# Interface edits in a minibinder against UPF0102 protein HRU80_04325

The binder covers a largely apolar face of β-strands on UPF0102 protein HRU80_04325 from Ignavibacteriota, together with a long neighbouring loop and the edge of a helix. The binder itself is a helical protein of 94 residues.

Target sequence: MNSGSTKNKGDFGEKMAVDFLEQKGFAIIEKQYRYGKGEIDLIAWHGNTLVFIEVKTRLNLYFGLPEEGITKGKILQIRKTAEAYLHEKKITGTECRFDVVGILKTAEDEYKITHLENAFE

Starting binder sequence: MSAYERVFEEGMRKAREARTKREFAAEAKDTLVELMKKPPARGVAQRMMVRLLFSEELEERAERATLDEQIEAFVEAMERMEREAREAERRMRQ

Folding the sequences together gives this model.
């Protein structure tokens, strides 16, 4: 039985993202990596690049003037978590990037997968 | 009119014709996805998409907004993004 809508929705979106990324040649090596209060949904190799990946299933349609501080704070936390991973695994000299995978529900109950490569720095 | 400009203009037109928030949401999403496929609009579209995906705290504002308010905000955003895309295109040609 589905135990909770938020958790089950996250697991479903993550599975779709993993399947999509593996078909594009990504090798997933970590899921839900945590450091302190930070979390990264997926970490993967794509060729010689280590890619930190966030999976998002909700697109907020508020187009008013942005409160960019909120978005920037979340991005900084992801960067710090990625730095912790590199330190923990003693990875140096490796090309890294941050990607976002959006799992976007269409009006016909289908999903569009949108892959934003190098989405932020 | 270039391909990316056509996507902006058609997106705004279709959004104005939406009769429900569900229709508006579908048109807004389609517009953003199509813009990401169109240089020189890709950069500005991707930045908007990242903002919208990471702004979960603003979802309550979207739910409280009327359809007309959502359409107006969307149109204003598209017009600003279109100007930004034209500027980016111009700079790449210098």
């Amino acid at each position: 039985m589905n135990s909770g809508s938020t958790k089950n929705k996250g697991d479903f979106g993550e599975k779709m993202a993993v399947d999509f990324l593996e078909q594009k040649g990504f090798a997933i090596i970590e899921k839900q990596y945590r450091y302190g209060k930070g979390e990264i949904d997926l970490i993967a190799w794509h060729g010689n690049t280590l890619v930190f990946i966030e999976v998002k299933t909700r697109l907020n349609l508020y187009f008013g003037l942005p409160e960019e501080g909120i978005t920037k704070g979340k991005i900084l936390q992801i960067r710090k978590t990625a730095e912790a991973y590199l330190h923990e695994k003693k990875i140096t000299g490796t090309e890294c990037r941050f990607d976002v995978v959006g799992i976007l529900k269409t009006a016909e109950d289908e999903y569009k997968i949108t892959h934003l490569e190098n989405a932020f720095e | 009119m270039s391909a990316y400009e056509r996507v902006f203009e058609e997106g705004m037109r279709k959004a104005r014709e939406a009769r429900t928030k569900r229709e508006f949401a579908a048109e807004a999403k389609d517009t953003l996805v199509e813009l990401m496929k169109k240089p020189p609009a890709r950069g500005v579209a991707q930045r908007m998409m990242v903002r919208l995906l990471f702004s979960e705290e603003l979802e309550e504002r979207a739910e409280r907004a009327t359809l007309d308010e959502q359409i107006e905000a969307f149109v204003e955003a598209m017009e600003r993004m279109e100007r930004e895309a034209r500027e980016a295109e111009r700079r790449m040609r210098q």

The target's strand face includes Val100, Gly102, Leu104, Thr114 and Leu116, with positive charges at Lys56, Arg58 and Lys112. Its long loop presents Leu61, Tyr62 and Phe63. All structures here are computed, and every effect on binding is a prediction rather than a measurement. Each trial is compared with the parent sequence, meaning the best design up to that point.

## The long loop and its surroundings

Trial 1 makes L53E+R61V. Binder Leu53 rests against target Lys56, and binder Arg61 against target Tyr62. With the pair introduced, predicted affinity falls sharply, and the parent sequence is kept. Glu53 forms a salt bridge and a backbone hydrogen bond with target Arg58 and touches Val100, while Val61 still meets Tyr62. Contacts with target Lys105, Thr114 and Pro66 disappear. A charge beside apolar Val100 may cost more than the salt bridge returns, although the two edits are not separated.

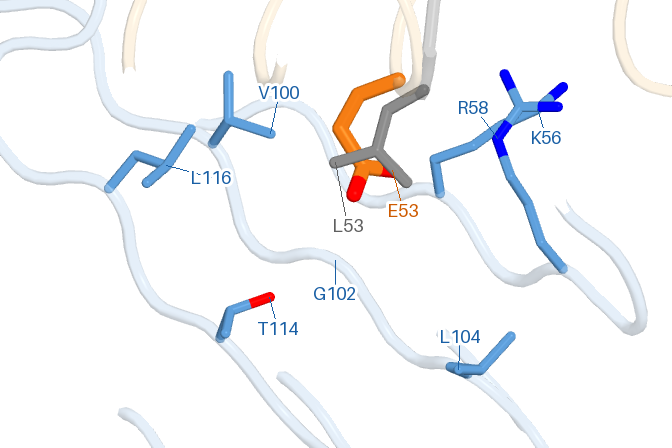
L53E near target Lys56, Arg58 and Val100, with the old side chain gray, the new one orange and target residues blue. Dashes in these pictures mark polar contacts in a single prediction; the description keeps to bonds found in a majority of the models.

Trial 2 makes F24E+E57I. Binder Phe24 has no stable target contact, and binder Glu57 only grazes target Ile70. Introduced into the parent sequence, the pair produces a large loss in predicted binding and is dropped. The variant cannot be placed reliably on the target, so contacts offer no explanation. Exchanging an aromatic ring for a charge might disturb the binder's own packing.

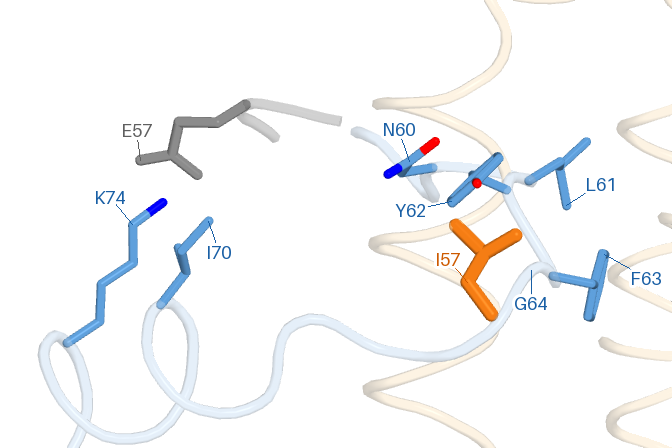
E57I overlaid on the parent's pose, with target Phe63, Ile70 and Lys74.

Trial 3 makes A62L in helix 4, where the binder's alanine lies against target Leu61 and Tyr62. In summary, the edit is a major predicted setback and is discarded. No dependable bound arrangement emerges. The likely cause is crowding, since leucine needs much more room against the loop than a methyl group does.

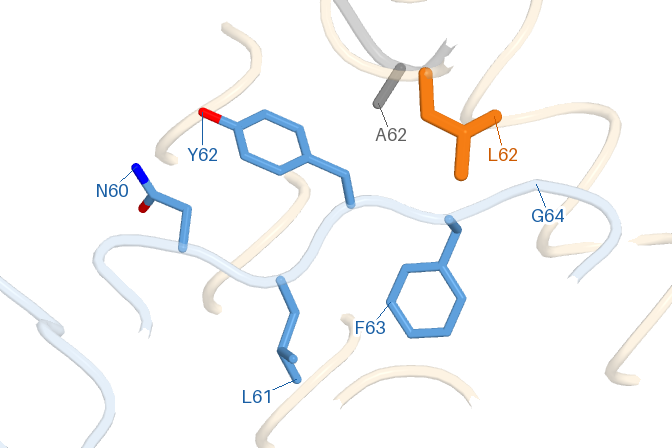
A62L beside target Leu61, Tyr62 and Phe63.

Trial 4 makes L52F+E56L. Binder Leu52 contacts target Phe63, and binder Glu56 forms a salt bridge with target Lys74. With both edits in place, modelled affinity drops steeply, and neither is kept. The binding geometry becomes uncertain. A rigid ring may crowd Phe63, and leucine cannot pair with a charge, but the share of each edit is unknown.

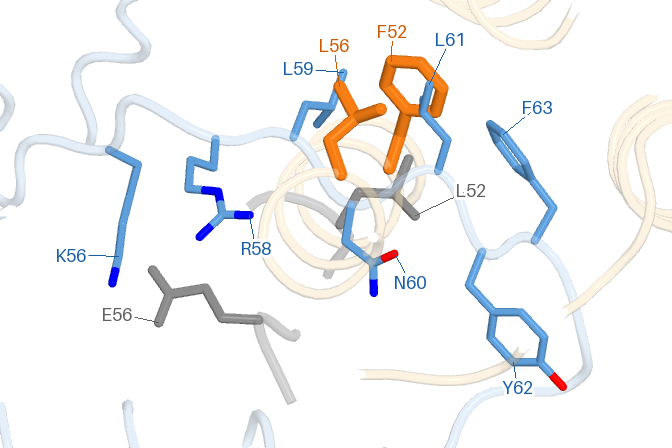
L52F+E56L overlaid on the parent's pose, with target Lys56, Arg58, Leu61 and Phe63.

Trial 5 makes A25G+L58R. Binder Ala25 lacks a persistent partner, and binder Leu58 brushes target Tyr62. The pair produces a large computed loss in binding and is set aside. No reliable complex is available to explain this. Glycine could loosen helix 2, and arginine could be poorly suited to a place that held an apolar side chain.

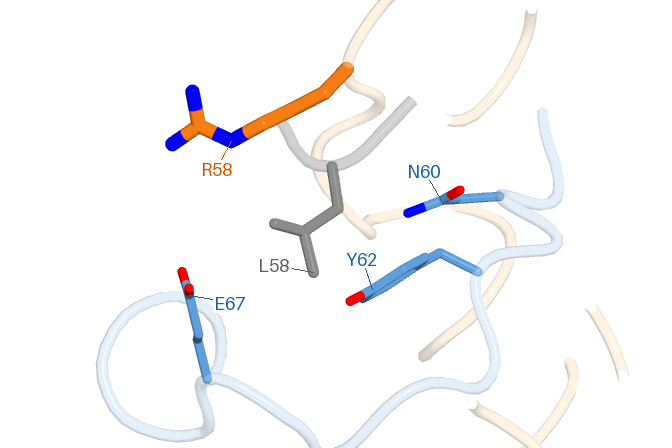
L58R overlaid on the parent's pose, with target Asn60, Tyr62 and Glu67.

## Binder helices across the strands and loops

Trial 6 makes Q46F. Binder Gln46 lies on target Leu116 and hydrogen-bonds to the backbone of Glu117. With phenylalanine introduced, expected affinity falls greatly, so the parent sequence stands. The binder's position is no longer well defined. A bulky, wholly apolar ring may fit poorly beside the polar backbone groups at the end of this strand.

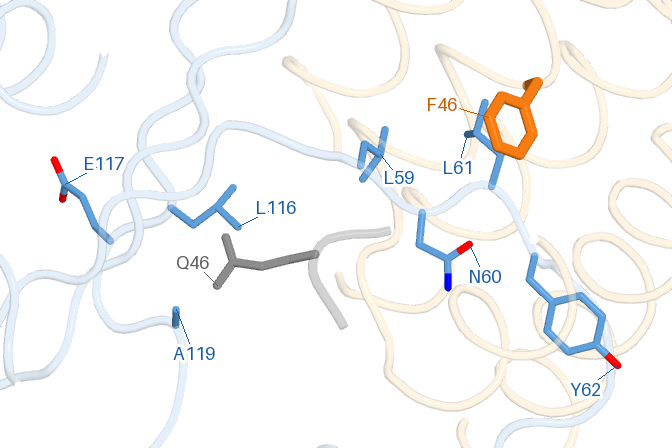
Q46F overlaid on the parent's pose, with target Leu116, Glu117 and Ala119.

Trial 7 makes A26E+F54L. Binder Ala26 has no lasting target contact. Binder Phe54 sits among target Glu54, Lys56, Ile78, Val100 and Phe120, and its backbone hydrogen-bonds to target Lys74. Introduced into the parent sequence, the pair produces a large gain in predicted binding, and both edits are carried forward.

Glu26 reaches target Thr106, and Leu54 settles against target Thr71, Val100 and Phe120. Binder Val50 and Leu53 gain contacts with target Ala119 and Val100, respectively, while the salt bridge to target Lys74 and the packing of binder Gln46 on Leu116 are lost. The smaller leucine may let helix 3 seat more closely, but the gain cannot be assigned to either edit alone.

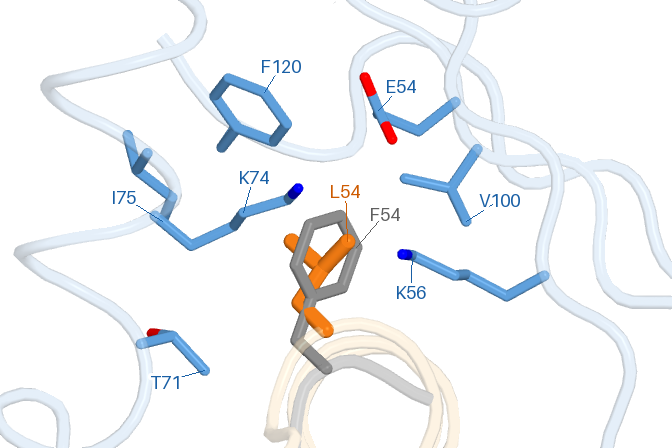
F54L among target Lys56, Thr71, Val100 and Phe120.

Trial 8 makes A28W, replacing a binder alanine that touches target Phe63. The predicted result is a severe setback, and alanine stays. Trp28 contacts target Leu61, Tyr62 and Phe63 and hydrogen-bonds to the Leu61 backbone. However, binder Met78, Gln70 and Leu54 lose contacts with target Phe63, Leu61 and Thr71, respectively. The indole probably wins its contacts by displacing others that are worth more.

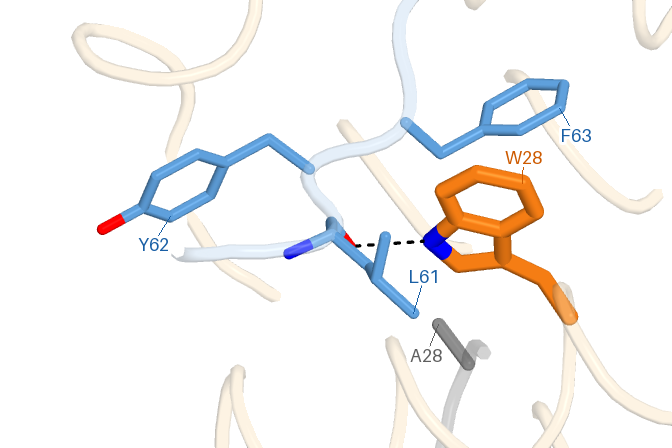
A28W against target Leu61, Tyr62 and Phe63.

Trial 9 makes L32I+R61W. Binder Leu32 meets target Phe63, and binder Arg61 lies along target Tyr62. With these edits, computed affinity falls sharply, and they are not retained. Ile32 has no steady partner, and Trp61 lies on target Phe63 and Gly64. The binder shifts, losing its contact with target Thr106, its salt bridge to Lys112 and the packing of its Met48 on Phe63. Either change of shape could upset the fit around the loop.

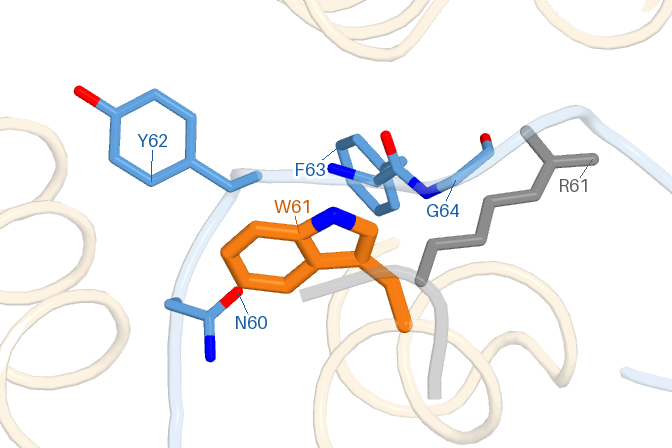
R61W beside target Tyr62, Phe63 and Gly64.

Trial 10 makes L52Y+L54I. Binder Leu52 touches target Leu61 and Phe63, with a backbone hydrogen bond to Arg58. Binder Leu54 contacts target Thr71, Val100 and Phe120. The pair produces a large modelled loss in binding, so both leucines remain. Tyr52 lies against target Phe63 and Gly64 and hydrogen-bonds to their backbone, but binder Met48, Ala73 and Ala77 leave Phe63. Ile54 touches only target Lys74. Apolar packing appears to suffer at both sites.

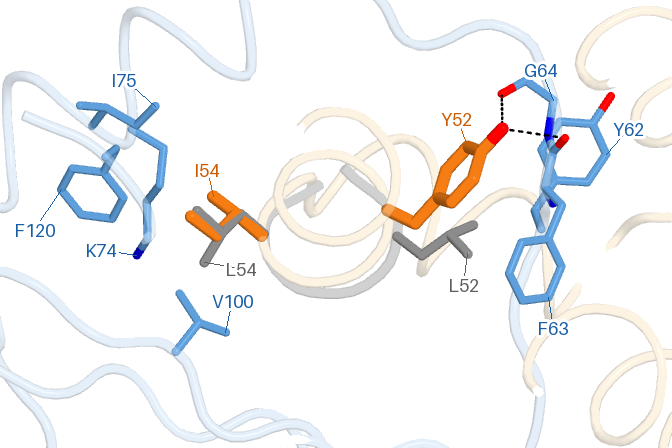
L52Y+L54I with target Phe63, Gly64, Lys74, Val100 and Phe120.

## Around target Leu61, Tyr62 and Phe63

Trial 11 makes A25V+A28G. In the parent sequence, binder Ala25 touches target Asn60, and binder Ala28 touches target Phe63. Overall, the pair is a predicted setback and is dropped. Val25 adds contacts with target Leu61 and Leu104, but Gly28 scarcely reaches Phe63, which also loses binder Ala73 and Met78. Taken with A28W, this suggests that alanine is about the size position 28 needs, though the glycine is not tested alone.

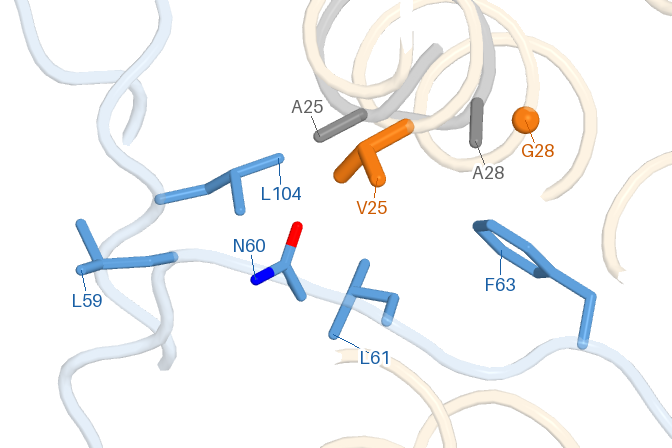
A25V+A28G with target Asn60, Leu61, Phe63 and Leu104.

Trial 12 makes M49F+A73D. Binder Met49 lies on target Leu104 and Leu116, and binder Ala73 on target Tyr62 and Phe63. With the pair introduced, predicted affinity drops greatly, and the parent sequence is unchanged. Phe49 trades target Leu104 for Thr114. Asp73 hydrogen-bonds to Tyr62, but neither it nor binder Met78 touches Phe63. Both a rigid ring on the strands and a charge beside the aromatic loop may be unfavourable.

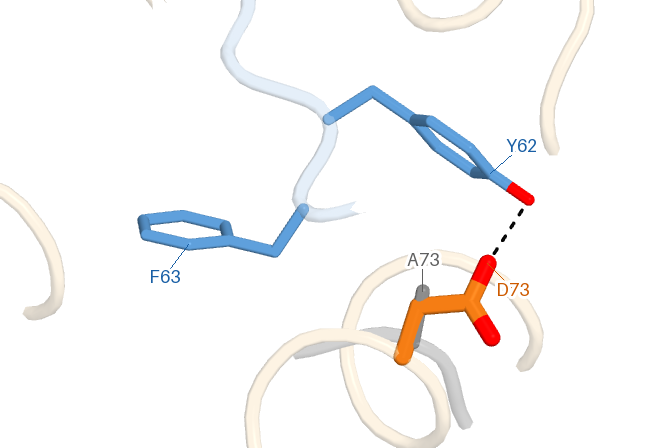
A73D beside target Tyr62 and Phe63.

Trial 13 makes M49F+S55A, replacing the same methionine along with a binder loop serine that touches target Ile70. The combination produces a large loss in expected binding and is discarded. Ala55 keeps the Ile70 contact, and Phe49 again meets target Thr114 and Leu116. Contacts with target Asn60, Leu61 and Tyr62 are lost elsewhere, although others form. Two losses sharing M49F suggest that flexible methionine fits better, without proving it.

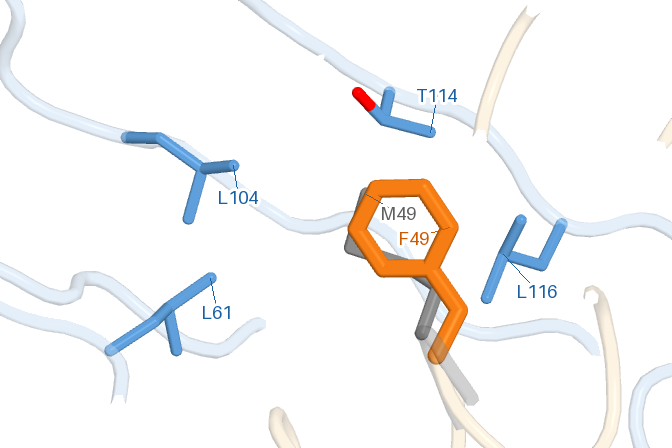
M49F among target Leu61, Leu104, Thr114 and Leu116.

Trial 14 makes A73L+R80H in helix 5. Binder Ala73 contacts target Tyr62 and Phe63, and binder Arg80 rests on target Pro66. The computed result is a major setback, and neither edit is kept. Leu73 retains both aromatic partners, but His80 has no stable contact, and binder Ala62 and Gln70 lose their hold on target Leu61. Leucine may push the loop away, and histidine may be too short to reach it.

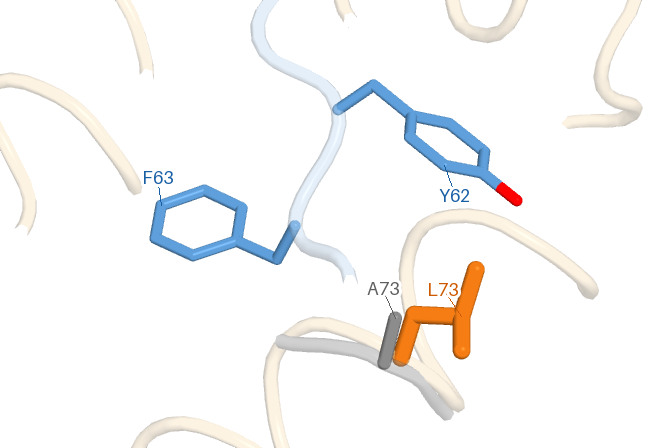
A73L against target Tyr62 and Phe63.

## The strand face and the interface rim

Trial 15 makes K29W. Binder Lys29 lies on target Leu104 and hydrogen-bonds to the backbone of Leu59 and Lys105. With tryptophan introduced, predicted affinity rises, and the edit joins the parent sequence. Trp29 spreads over target Leu61, Gly102, Ile103, Leu104, Lys112 and Thr114. Binder Arg22 gains a hydrogen bond to the backbone of target Thr106, and binder Phe24 meets Leu61. Having no side chain, Gly102 probably leaves a shallow hollow for the flat indole, whose burial would outweigh the lost lysine hydrogen bonds.

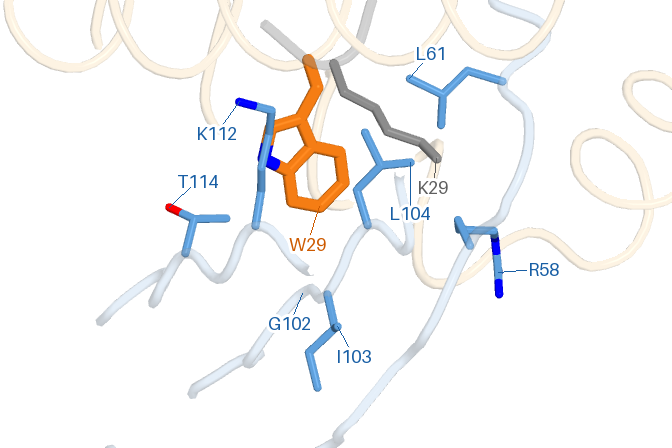
K29W with target Leu61, Gly102, Leu104, Lys112 and Thr114.

Trial 16 makes E63R+E69D. Binder Glu63 and Glu69 only skim target Asn60 and Tyr62, respectively. Introduced into the parent sequence, the pair produces essentially no change in modelled binding and is not adopted. Arg63 finds no steady partner, and Asp69 remains marginal to Tyr62. Both positions are probably too peripheral to matter much.

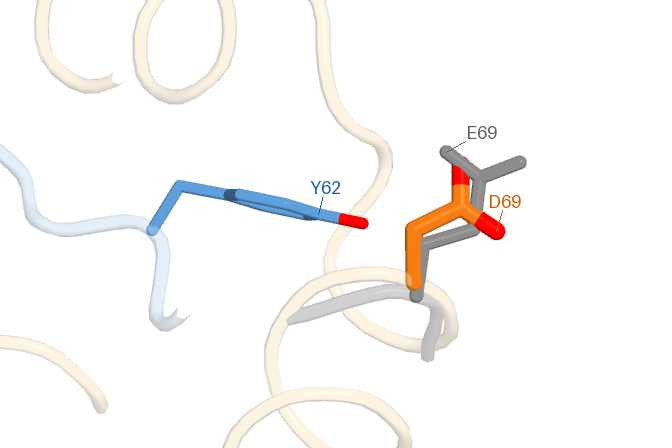
E69D near target Tyr62.

Trial 17 makes E26S+Q46H. Binder Glu26 touches target Thr106 and Lys112, and binder Gln46 hydrogen-bonds to the backbone of target Glu117 and Asn118. In summary, the change is predicted to be about neutral, and the parent sequence stays. Ser26 hydrogen-bonds to Lys112, while His46 rests on target Leu116 and Ala119. New contacts may balance those lost. The glutamine's hydrogen bonds thus seem replaceable, and histidine may be tolerated because it is smaller and more polar than phenylalanine.

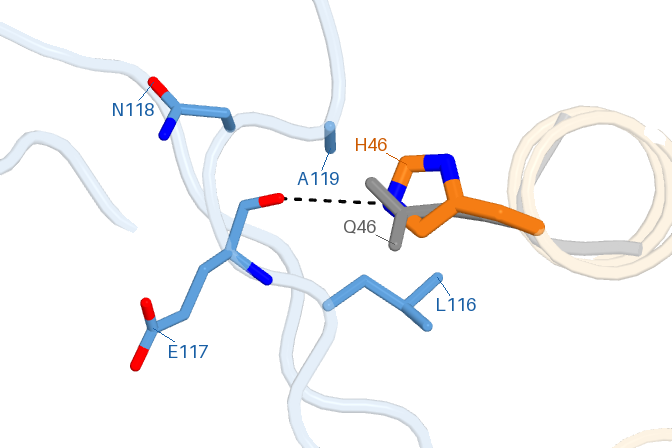
Q46H beside target Leu116, Glu117, Asn118 and Ala119.

Trial 18 makes E76Q at a binder position in glancing contact with target Leu65. With this edit, computed affinity holds roughly steady, and the glutamate is kept. Gln76 touches Leu65 just as lightly, suggesting that the charge contributes little here.

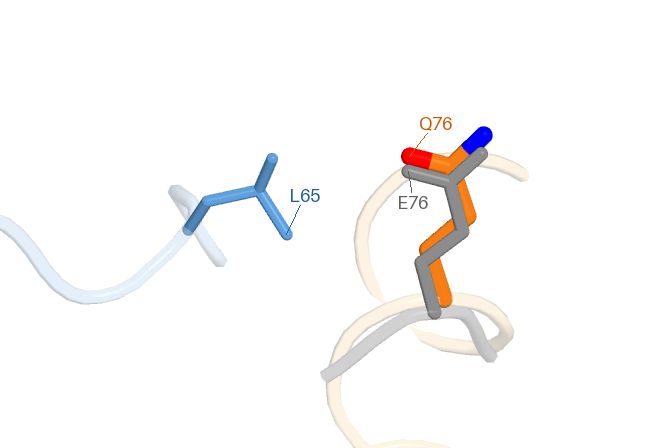
E76Q near target Leu65.

## The interface as a whole

The best design overall carries A26E+K29W+F54L. It is predicted to bind far better than the starting design, with a confidently modelled interface.

Final binder sequence: MSAYERVFEEGMRKAREARTKREFAEEAWDTLVELMKKPPARGVAQRMMVRLLLSEELEERAERATLDEQIEAFVEAMERMEREAREAERRMRQ

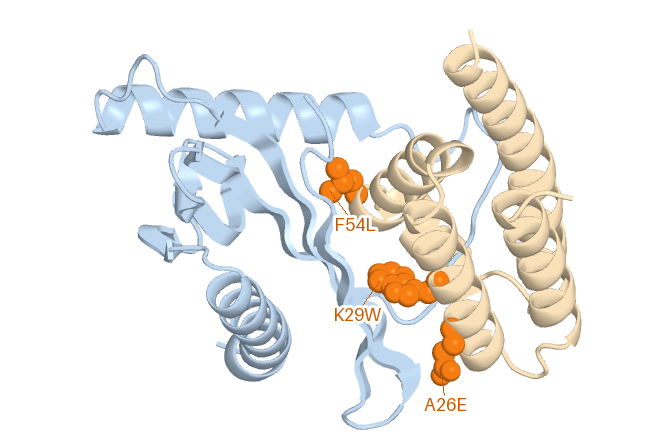
The final complex, with the target pale blue, the binder pale orange and the side chains of A26E+K29W+F54L as orange spheres.

The predictions favor a binder that encloses target Phe63 in closely fitted apolar side chains, here including Ala28, Leu32, Met48, Leu52, Phe74, Ala77 and Met78. Alanine is favored at binder positions 28 and 62, and probably at 73, where the helices approach the loop. On the strand face, the preference is for tryptophan at binder position 29, over target Gly102 and Leu104. Paired edits also point, less firmly, to methionine at binder position 49 and leucines at 52 to 54, the last against target Thr71 and Phe120.

Binder positions 26, 46, 63, 69 and 76 accept the polar exchanges tried with little predicted effect. The predictions argue against added bulk facing the long loop, phenylalanine at binder position 46 and, more tentatively, glycine in helix 2 or acidic residues at binder positions 53 and 73. A new hydrogen bond or salt bridge is not expected to make up for disturbed packing around target Phe63 or on the strands.